Q: What chemical problem does this site pose for a binder?

A: The target is a GNAT family acetyltransferase from Bacillota. The site is largely loops and helices, with aromatic rings set among polar and charged groups. A binder, here a nanobody, has to cover the rings while compensating any polar group it takes out of water. All structures and effects described here come from computation, with no experimental test.

Q: The target sequence is: MTHCAIQTLTEAHLPAVLDIYNYYIQHTTATFHERPHTMEEMRQLVLFDNPRYQACVFTGPDGLVCGYFILTQYKKREAYDRTAEATVYLKPDHLGKGLGTLALSHLEKLAKERGIAVLMGVICAENQASVNLFAKNGYENCGHLRQVGIKFGRILDIVLYQKILTST

The starting nanobody is: QVQLVESGGGLVQAGGSLRLSCAASGSIDSFSVMGWYRQAPGKQRELVATINARGIPYYADSVKGRFTISRDNAKNTVYLQMNSLKPEDTAVYYCRHGLPSTIEGDGYWGQGTQVTVSS

Computed backbone of the complex, before any changes:
């Protein structure tokens, strides 16, 4: 059985992470970007000066990146700093192997260590796999934004899922 | 409704090549994502390659560099050129048509075509 390890995302991981994100941009509605990202744009999305936020990768025993996941700023105003966004992207050939649950569990641990009290998932409503992943990990629907996007000629909704973390 | 017919499978010696075709008919979405999956005996179906409506491909790590996916939108046909075939490539190969959602939910599948690679 092949196991994926979790590592902090570094500069060395950027080419693989960029390839994953550009797959989702070009093939899916999982992200509302339409043009593939450059390396510099990807660096700005996943490498942080602020220690409150962190990105991680899954790596296989051969060192190949299988996916990445991120704890990011929810909104800029500092009153929001108790909330972060949780985001998970897996290579398509590594889906359905429980990695999404491991990613969300790890992000919750990171959030608690940083004093973050709320995690948000922002999900294209038609993405049933992501909705199910968040729901089974204790996130609850807290919003439905109708008709807010368009991609591939289709008008798209967003659903918001949140998990309020308990202090222990 | 979308119907998919695969062709081009067969028996080939290791190191050889095959070209699979999949013709789609019916209500074809102009943004469709088409692809190839395979299932070996006793194993789960796995992704081989996908291609979006603009011809941008994705390949599983196990086939990258050996297989090439392409599509002809005028014919609603997707192709898989398989080079440097190995015995572990032996499987039933299935064509899939779907919308560019992020899930392998509702989609259309072909009947499959057998590829057998002898050592």
């Amino acid at each position: 059985m092949t196991h994926c390890a979790i590592q902090t995302l570094t500069e060395a991981h950027l080419p693989a992470v960029l390839d994953i994100y550009n797959y989702y941009i070009q093939h899916t509605t999982a992200t509302f970007h339409e043009r593939p990202h450059t390396m510099e744009e990807m660096r700005q999305l996943v490498l942080f000066d602020n220690p409150r936020y962190q990105a991680c990768v899954f790596t296989g025993p051969d060192g190949l990146v299988c996916g990445y996941f991120i704890l990011t700023q929810y909104k800029k105003r500092e009153a929001y700093d108790r909330t972060a966004e949780a985001t998970v992207y897996l290579k398509p050939d590594h889906l359905g192997k429980g990695l999404g649950t491991l990613a969300l569990s790890h992000l919750e641990k990171l959030a608690k260590e940083r004093g973050i009290a709320v995690l948000m998932g922002v999900i294209c409503a038609e993405n049933q796999a992501s909705v199910n992943l968040f729901a089974k990990n204790g996130y609850e629907n807290c919003g439905h934004l109708r008709q807010v996007g368009i991609k591939f000629g289709r008008i798209l909704d967003i659903v918001l899922y949140q998990k309020i973390l308990t202090s222990t | 409704q979308v119907q998919l017919v695969e062709s081009g499978g067969g028996l080939v010696q290791a190191g050889g090549s095959l070209r699979l075709s999949c013709a789609a008919s019916g209500s074809i979405d102009s943004f469709s994502v088409m692809g190839w999956y395979r299932q070996a005996p006793g194993k789960q179906r796995e992704l081989v390659a996908t291609i979006n409506a603009r011809g941008i491909p994705y390949y599983a790590d196990s086939v990258k560099g050996r297989f090439t996916i392409s599509r002809d939108n005028a014919k609603n046909t997707v192709y898989l050129q398989m080079n440097s075939l190995k015995p572990e490539d032996t499987a039933v190969y299935y064509c899939r048509h779907g919308l560019p959602s992020t899930i392998e939910g509702d989609g259309y599948w072909g009947q499959g075509t057998q590829v057998t690679v002898s050592s």

With each chain numbered sequentially, what happens on changing the binder's Pro100 to Leu and Ile103 to Ser?

A: Both lie in CDR3. Pro100 rests on target Phe152 and shares a backbone hydrogen bond with Thr29, while Ile103 lies against target Asn127 and Gln128. Predicted affinity decreases sharply, and no reliable binding arrangement emerges. Losing proline's rigidity may unsettle the loop, though either replacement could be responsible.

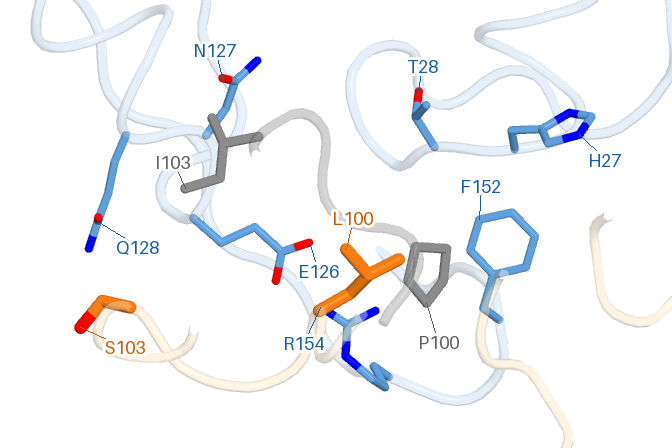
Pro100 to Leu and Ile103 to Ser, overlaid on the earlier pose near target Phe152, Asn127 and Gln128, with old side chains gray, new ones orange and target residues blue. Here and below, any dashes link polar atoms that lie close in one sampled model; a bond that most other predictions lack is treated as absent in the text.

Q: What about Leu99 to Arg with Ile103 to Leu?

A: Leu99, also in CDR3, has no consistent target contact, and Ile103 meets target Asn127 and Gln128. Predicted affinity increases, making this the best design so far. Arg99 lies against target Arg154, while Leu103 has no lasting contact. Arginines can stack despite their like charges, which may help, but the two replacements cannot be credited separately.

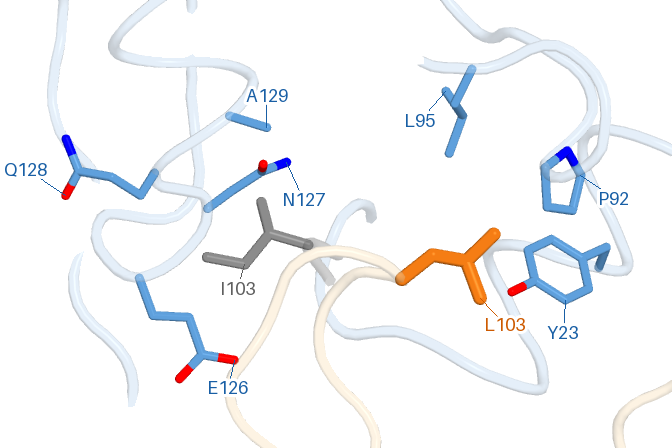
Ile103 to Leu, with target residues including Asn127, Gln128 and Ala129.

Q: And Arg99 to Ser with Pro100 to Ser?

A: Arg99 leans on target Arg154. Pro100 covers target Phe152, and its backbone now hydrogen-bonds to Arg154. This mutant shows a large decrease in predicted affinity and cannot be placed with confidence. Two small serines probably offer less packing surface and a looser loop.

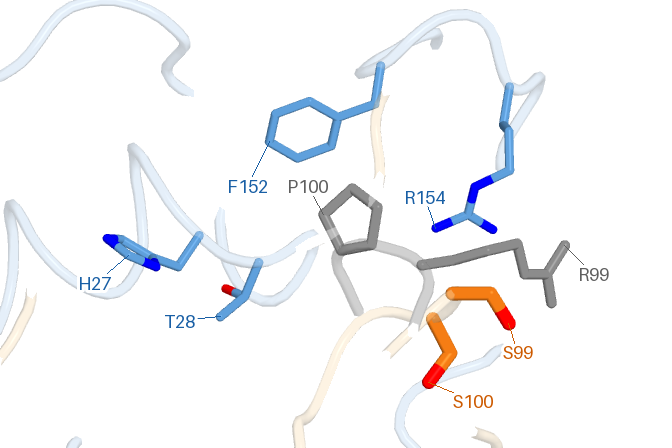
Arg99 to Ser and Pro100 to Ser, overlaid on the earlier pose near target Phe152 and Arg154.

Q: How do Thr50 to His and Tyr58 to Ser fare together?

A: In CDR2, Thr50 only grazes target Tyr23 and His27. Tyr58 fits against target Tyr23 and Pro92 and hydrogen-bonds to Asp93. Predicted affinity decreases steeply, leaving the binding mode uncertain. Serine keeps a hydroxyl but lacks tyrosine's ring and reach, and histidine might add crowding.

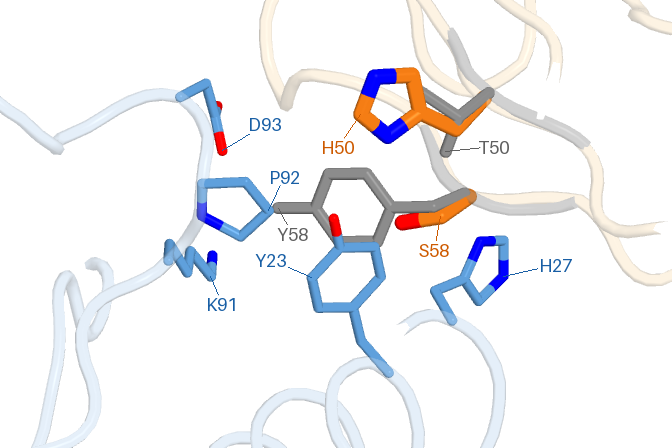
Thr50 to His and Tyr58 to Ser, overlaid on the earlier pose near target Tyr23, His27, Pro92 and Asp93.

Q: What does Thr102 to Gly do?

A: Thr102, in CDR3, sits against target Asn127. With glycine, predicted affinity increases, and the replacement is kept. Gly102 merely brushes target His27 and Thr28, but Pro100 trades its backbone hydrogen bond with target Arg154 for the original one with Thr29. Removing a branched side chain may let the loop settle more comfortably.

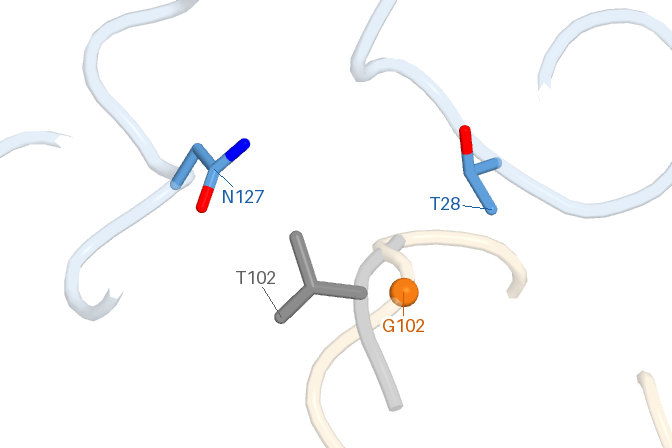
Thr102 to Gly, with target Thr28 and Asn127.

Q: And Ser32 to Gly?

A: Ser32, in CDR1, makes no regular contact with the target. The result is an increase in predicted affinity, so this becomes the best design so far. Gly32 makes no regular contact either, leaving the gain unexplained by the interface. Extra backbone freedom is one possibility.

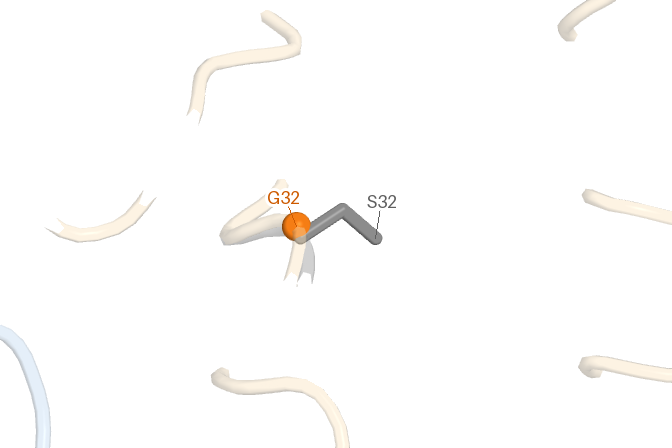
Ser32 to Gly, with no target residue close enough to be drawn.

Q: What follows from Ile56 to Val with Tyr58 to Arg?

A: Ile56, in CDR2, covers target Gln26 and His27, and its backbone hydrogen-bonds to His27. Tyr58 lies against target Tyr23, Pro92 and Asp93, hydrogen-bonding to the aspartate. Predicted affinity decreases greatly, without a dependable pose. Arginine could in principle pair with Asp93, but may replace the ring poorly, while valine offers less nonpolar surface. Their effects are not separable here.

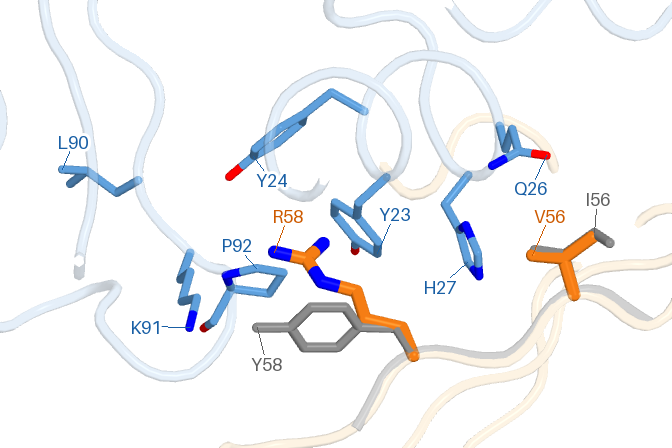
Ile56 to Val and Tyr58 to Arg, overlaid on the earlier pose near target Tyr23, Gln26, His27 and Pro92.

Q: What about Tyr58 to Ser alone?

A: This takes away the ring touching target Tyr23, Pro92 and Asp93. A large decrease in predicted affinity follows, with no convincing placement. Changing this position is therefore enough by itself, probably because serine can neither fill the space nor reach Asp93.

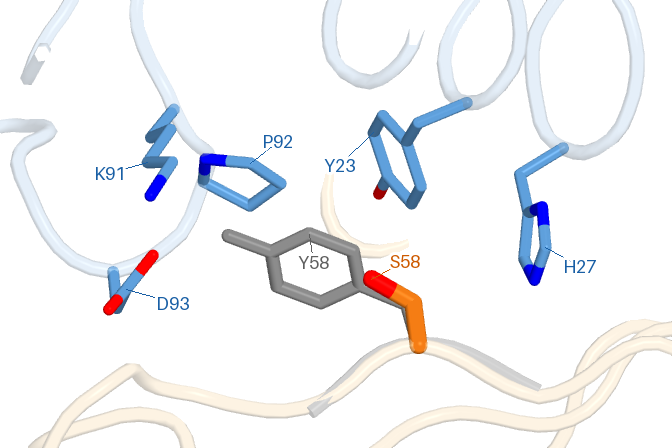
Tyr58 to Ser, overlaid on the earlier pose near target Tyr23, Pro92 and Asp93.

Q: How does Ser101 to Gln fare?

A: Ser101, in CDR3, lightly touches target His27, Thr28, Thr29, Glu126 and Arg154. Predicted affinity decreases, so serine stays. Gln101 presses against target Glu126 and hydrogen-bonds to its backbone, while binder Leu103 gains contact with target Pro92 and Leu95. The longer side chain may shift the loop at a cost these contacts do not repay.

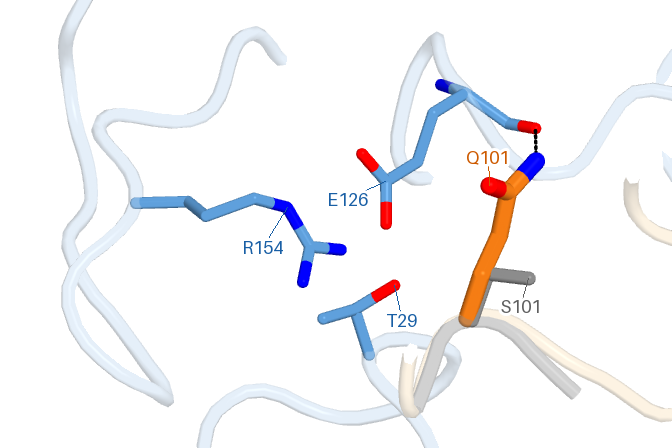
Ser101 to Gln, with target Thr29, Glu126 and Arg154.

Q: And Pro57 to Glu with Gly102 to Ile?

A: Pro57, in CDR2, skims target His27, and Gly102 skims His27 and Thr28. For this mutant, predicted affinity decreases markedly. Glu57 finds no steady partner, Ile102 meets target Asn127, and Pro100 loses its backbone bond to target Thr29. That bond was also absent just before glycine replaced Thr102, suggesting that a branched residue here can displace the loop. Losing Pro57 could contribute too.

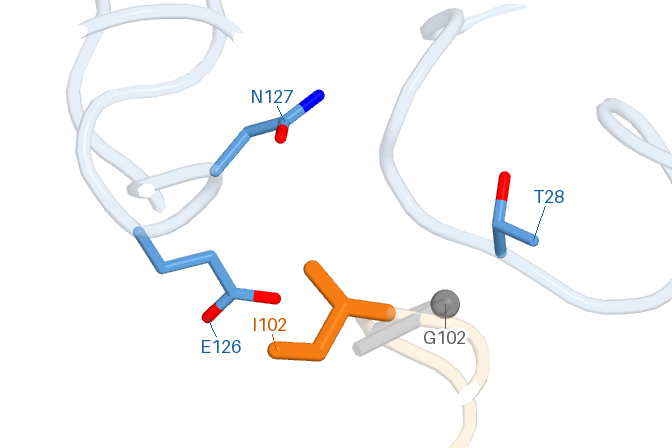
Gly102 to Ile, with target Thr28, Glu126 and Asn127.

Q: What does Ser101 to Arg do?

A: It replaces the serine that grazes target Glu126, Arg154 and the stretch from His27 to Thr29. The decrease in predicted affinity is large. Like glutamine, Arg101 contacts target Glu126 and hydrogen-bonds to its backbone, but now the backbone bond between Pro100 and target Thr29 disappears. Both results suggest little room for a long side chain.

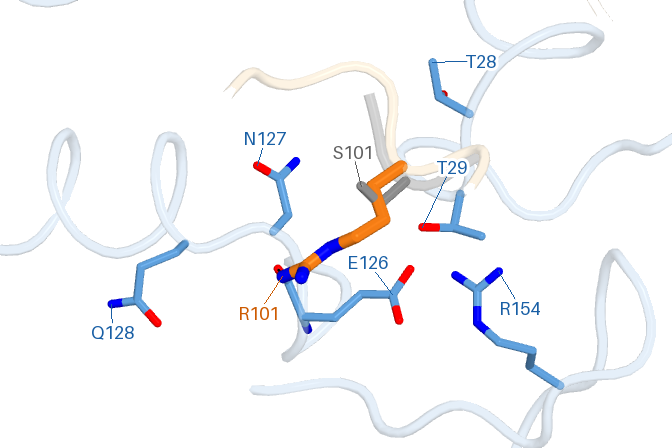
Ser101 to Arg, with target residues including Thr29, Glu126 and Arg154.

Q: What about Asn52 to Phe?

A: Asn52, in CDR2, hydrogen-bonds to the backbone of target Gln26 and rests against His27. Predicted affinity decreases drastically, and the complex has no well-defined pose. Phenylalanine's side chain cannot make that hydrogen bond and may be too bulky.

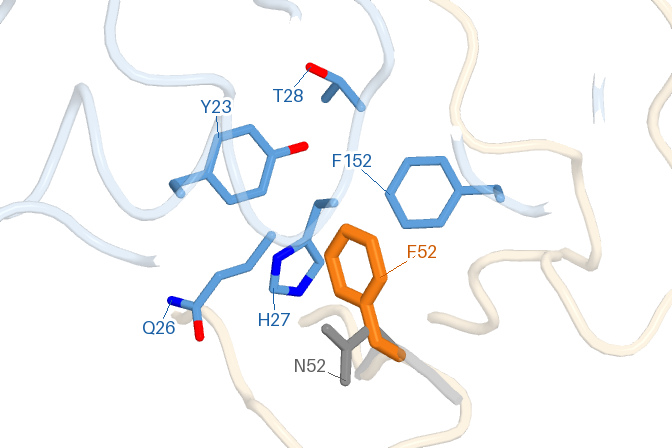
Asn52 to Phe, overlaid on the earlier pose near target Gln26 and His27.

Q: And Ile56 to Leu?

A: Ile56 lies across target Gln26 and His27, with a backbone hydrogen bond to His27. Although the residues are isomers, predicted affinity decreases sharply. Leu56 retains Gln26 but loses both interactions with His27, while binder Ser101 gains contact with target Glu126. Isoleucine's particular shape probably positions both side chain and backbone.

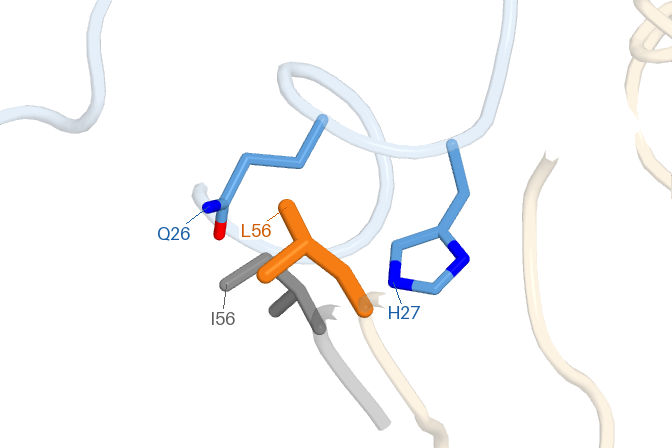
Ile56 to Leu, with target Gln26 and His27.

Q: How does Phe31 to Asp fare?

A: Phe31, in CDR1, lies against target Phe152. Aspartate brings a large decrease in predicted affinity. Asp31 still touches Phe152 and forms a salt bridge with target Arg154, and binder Leu103 picks up target Ala129. The charge pair apparently cannot make up for the lost aromatic packing and the cost of stripping water from a carboxylate.

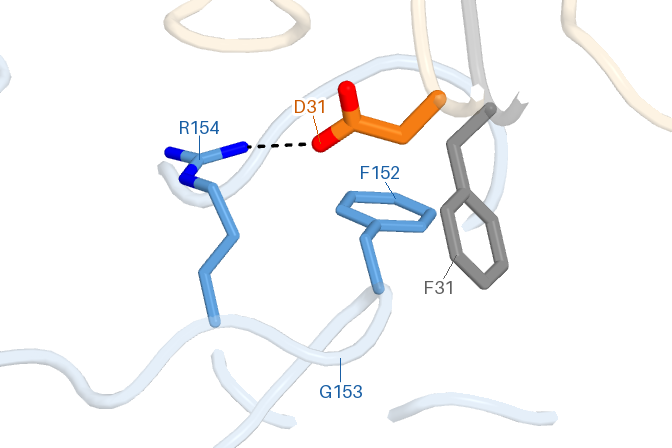
Phe31 to Asp, with target Phe152, Gly153 and Arg154.

Q: What happens with Tyr58 to Asp?

A: Tyr58 spans target Tyr23, Pro92 and Asp93, hydrogen-bonding to Asp93. Predicted affinity decreases heavily, and no trustworthy pose is found. As with serine and arginine, the aromatic ring is gone, and aspartate may also repel target Asp93.

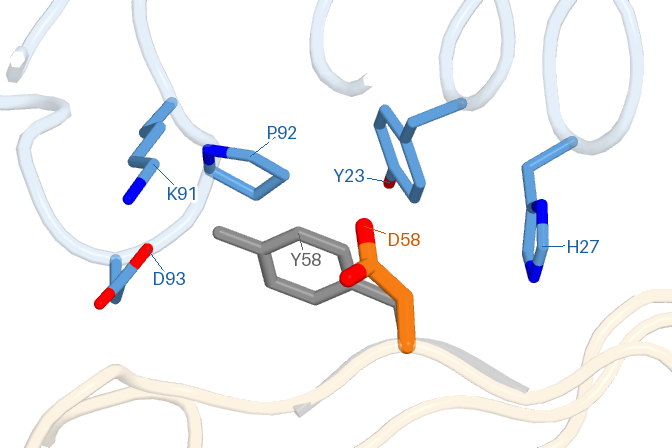
Tyr58 to Asp, overlaid on the earlier pose near target Tyr23, Pro92 and Asp93.

Q: Which design is best overall?

A: The one carrying Leu99 to Arg, Ile103 to Leu, Thr102 to Gly and Ser32 to Gly. Its predicted affinity is far above the starting design's, and its interface is confidently modelled.

Its sequence is: QVQLVESGGGLVQAGGSLRLSCAASGSIDSFGVMGWYRQAPGKQRELVATINARGIPYYADSVKGRFTISRDNAKNTVYLQMNSLKPEDTAVYYCRHGRPSGLEGDGYWGQGTQVTVSS

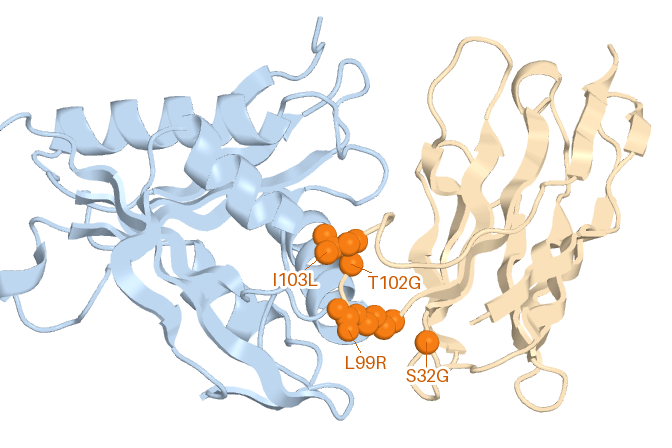
The final complex, with the target pale blue, the binder pale orange and side chains that differ from the start as orange spheres.

Q: What does this target want from a binder?

A: The predictions favor a closely fitted CDR2: a compact hydrogen-bonding Asn52 at target Gln26, the specific nonpolar shape of Ile56 at His27, and Tyr58's ring and hydroxyl at Tyr23, Pro92 and Asp93. They also favor an aromatic Phe31 against target Phe152.

In the modelled CDR3, Pro100 covers target Phe152 and bonds to the Thr29 backbone, while Arg99 lies on Arg154 and forms a salt bridge with Glu126. Neither position is varied alone, so their individual worth is less certain. The same caution applies to the unvaried framework contacts, where binder Leu47, Ala60 and Asp61 meet target Lys91 to Asp93.

Small residues are favored at binder positions 32, 101 and 102. The predictions argue against long side chains at 101, branched ones at 102, and trading aromatic packing for charge. An added hydrogen bond or salt bridge seems to be worth little if it disturbs the existing fit.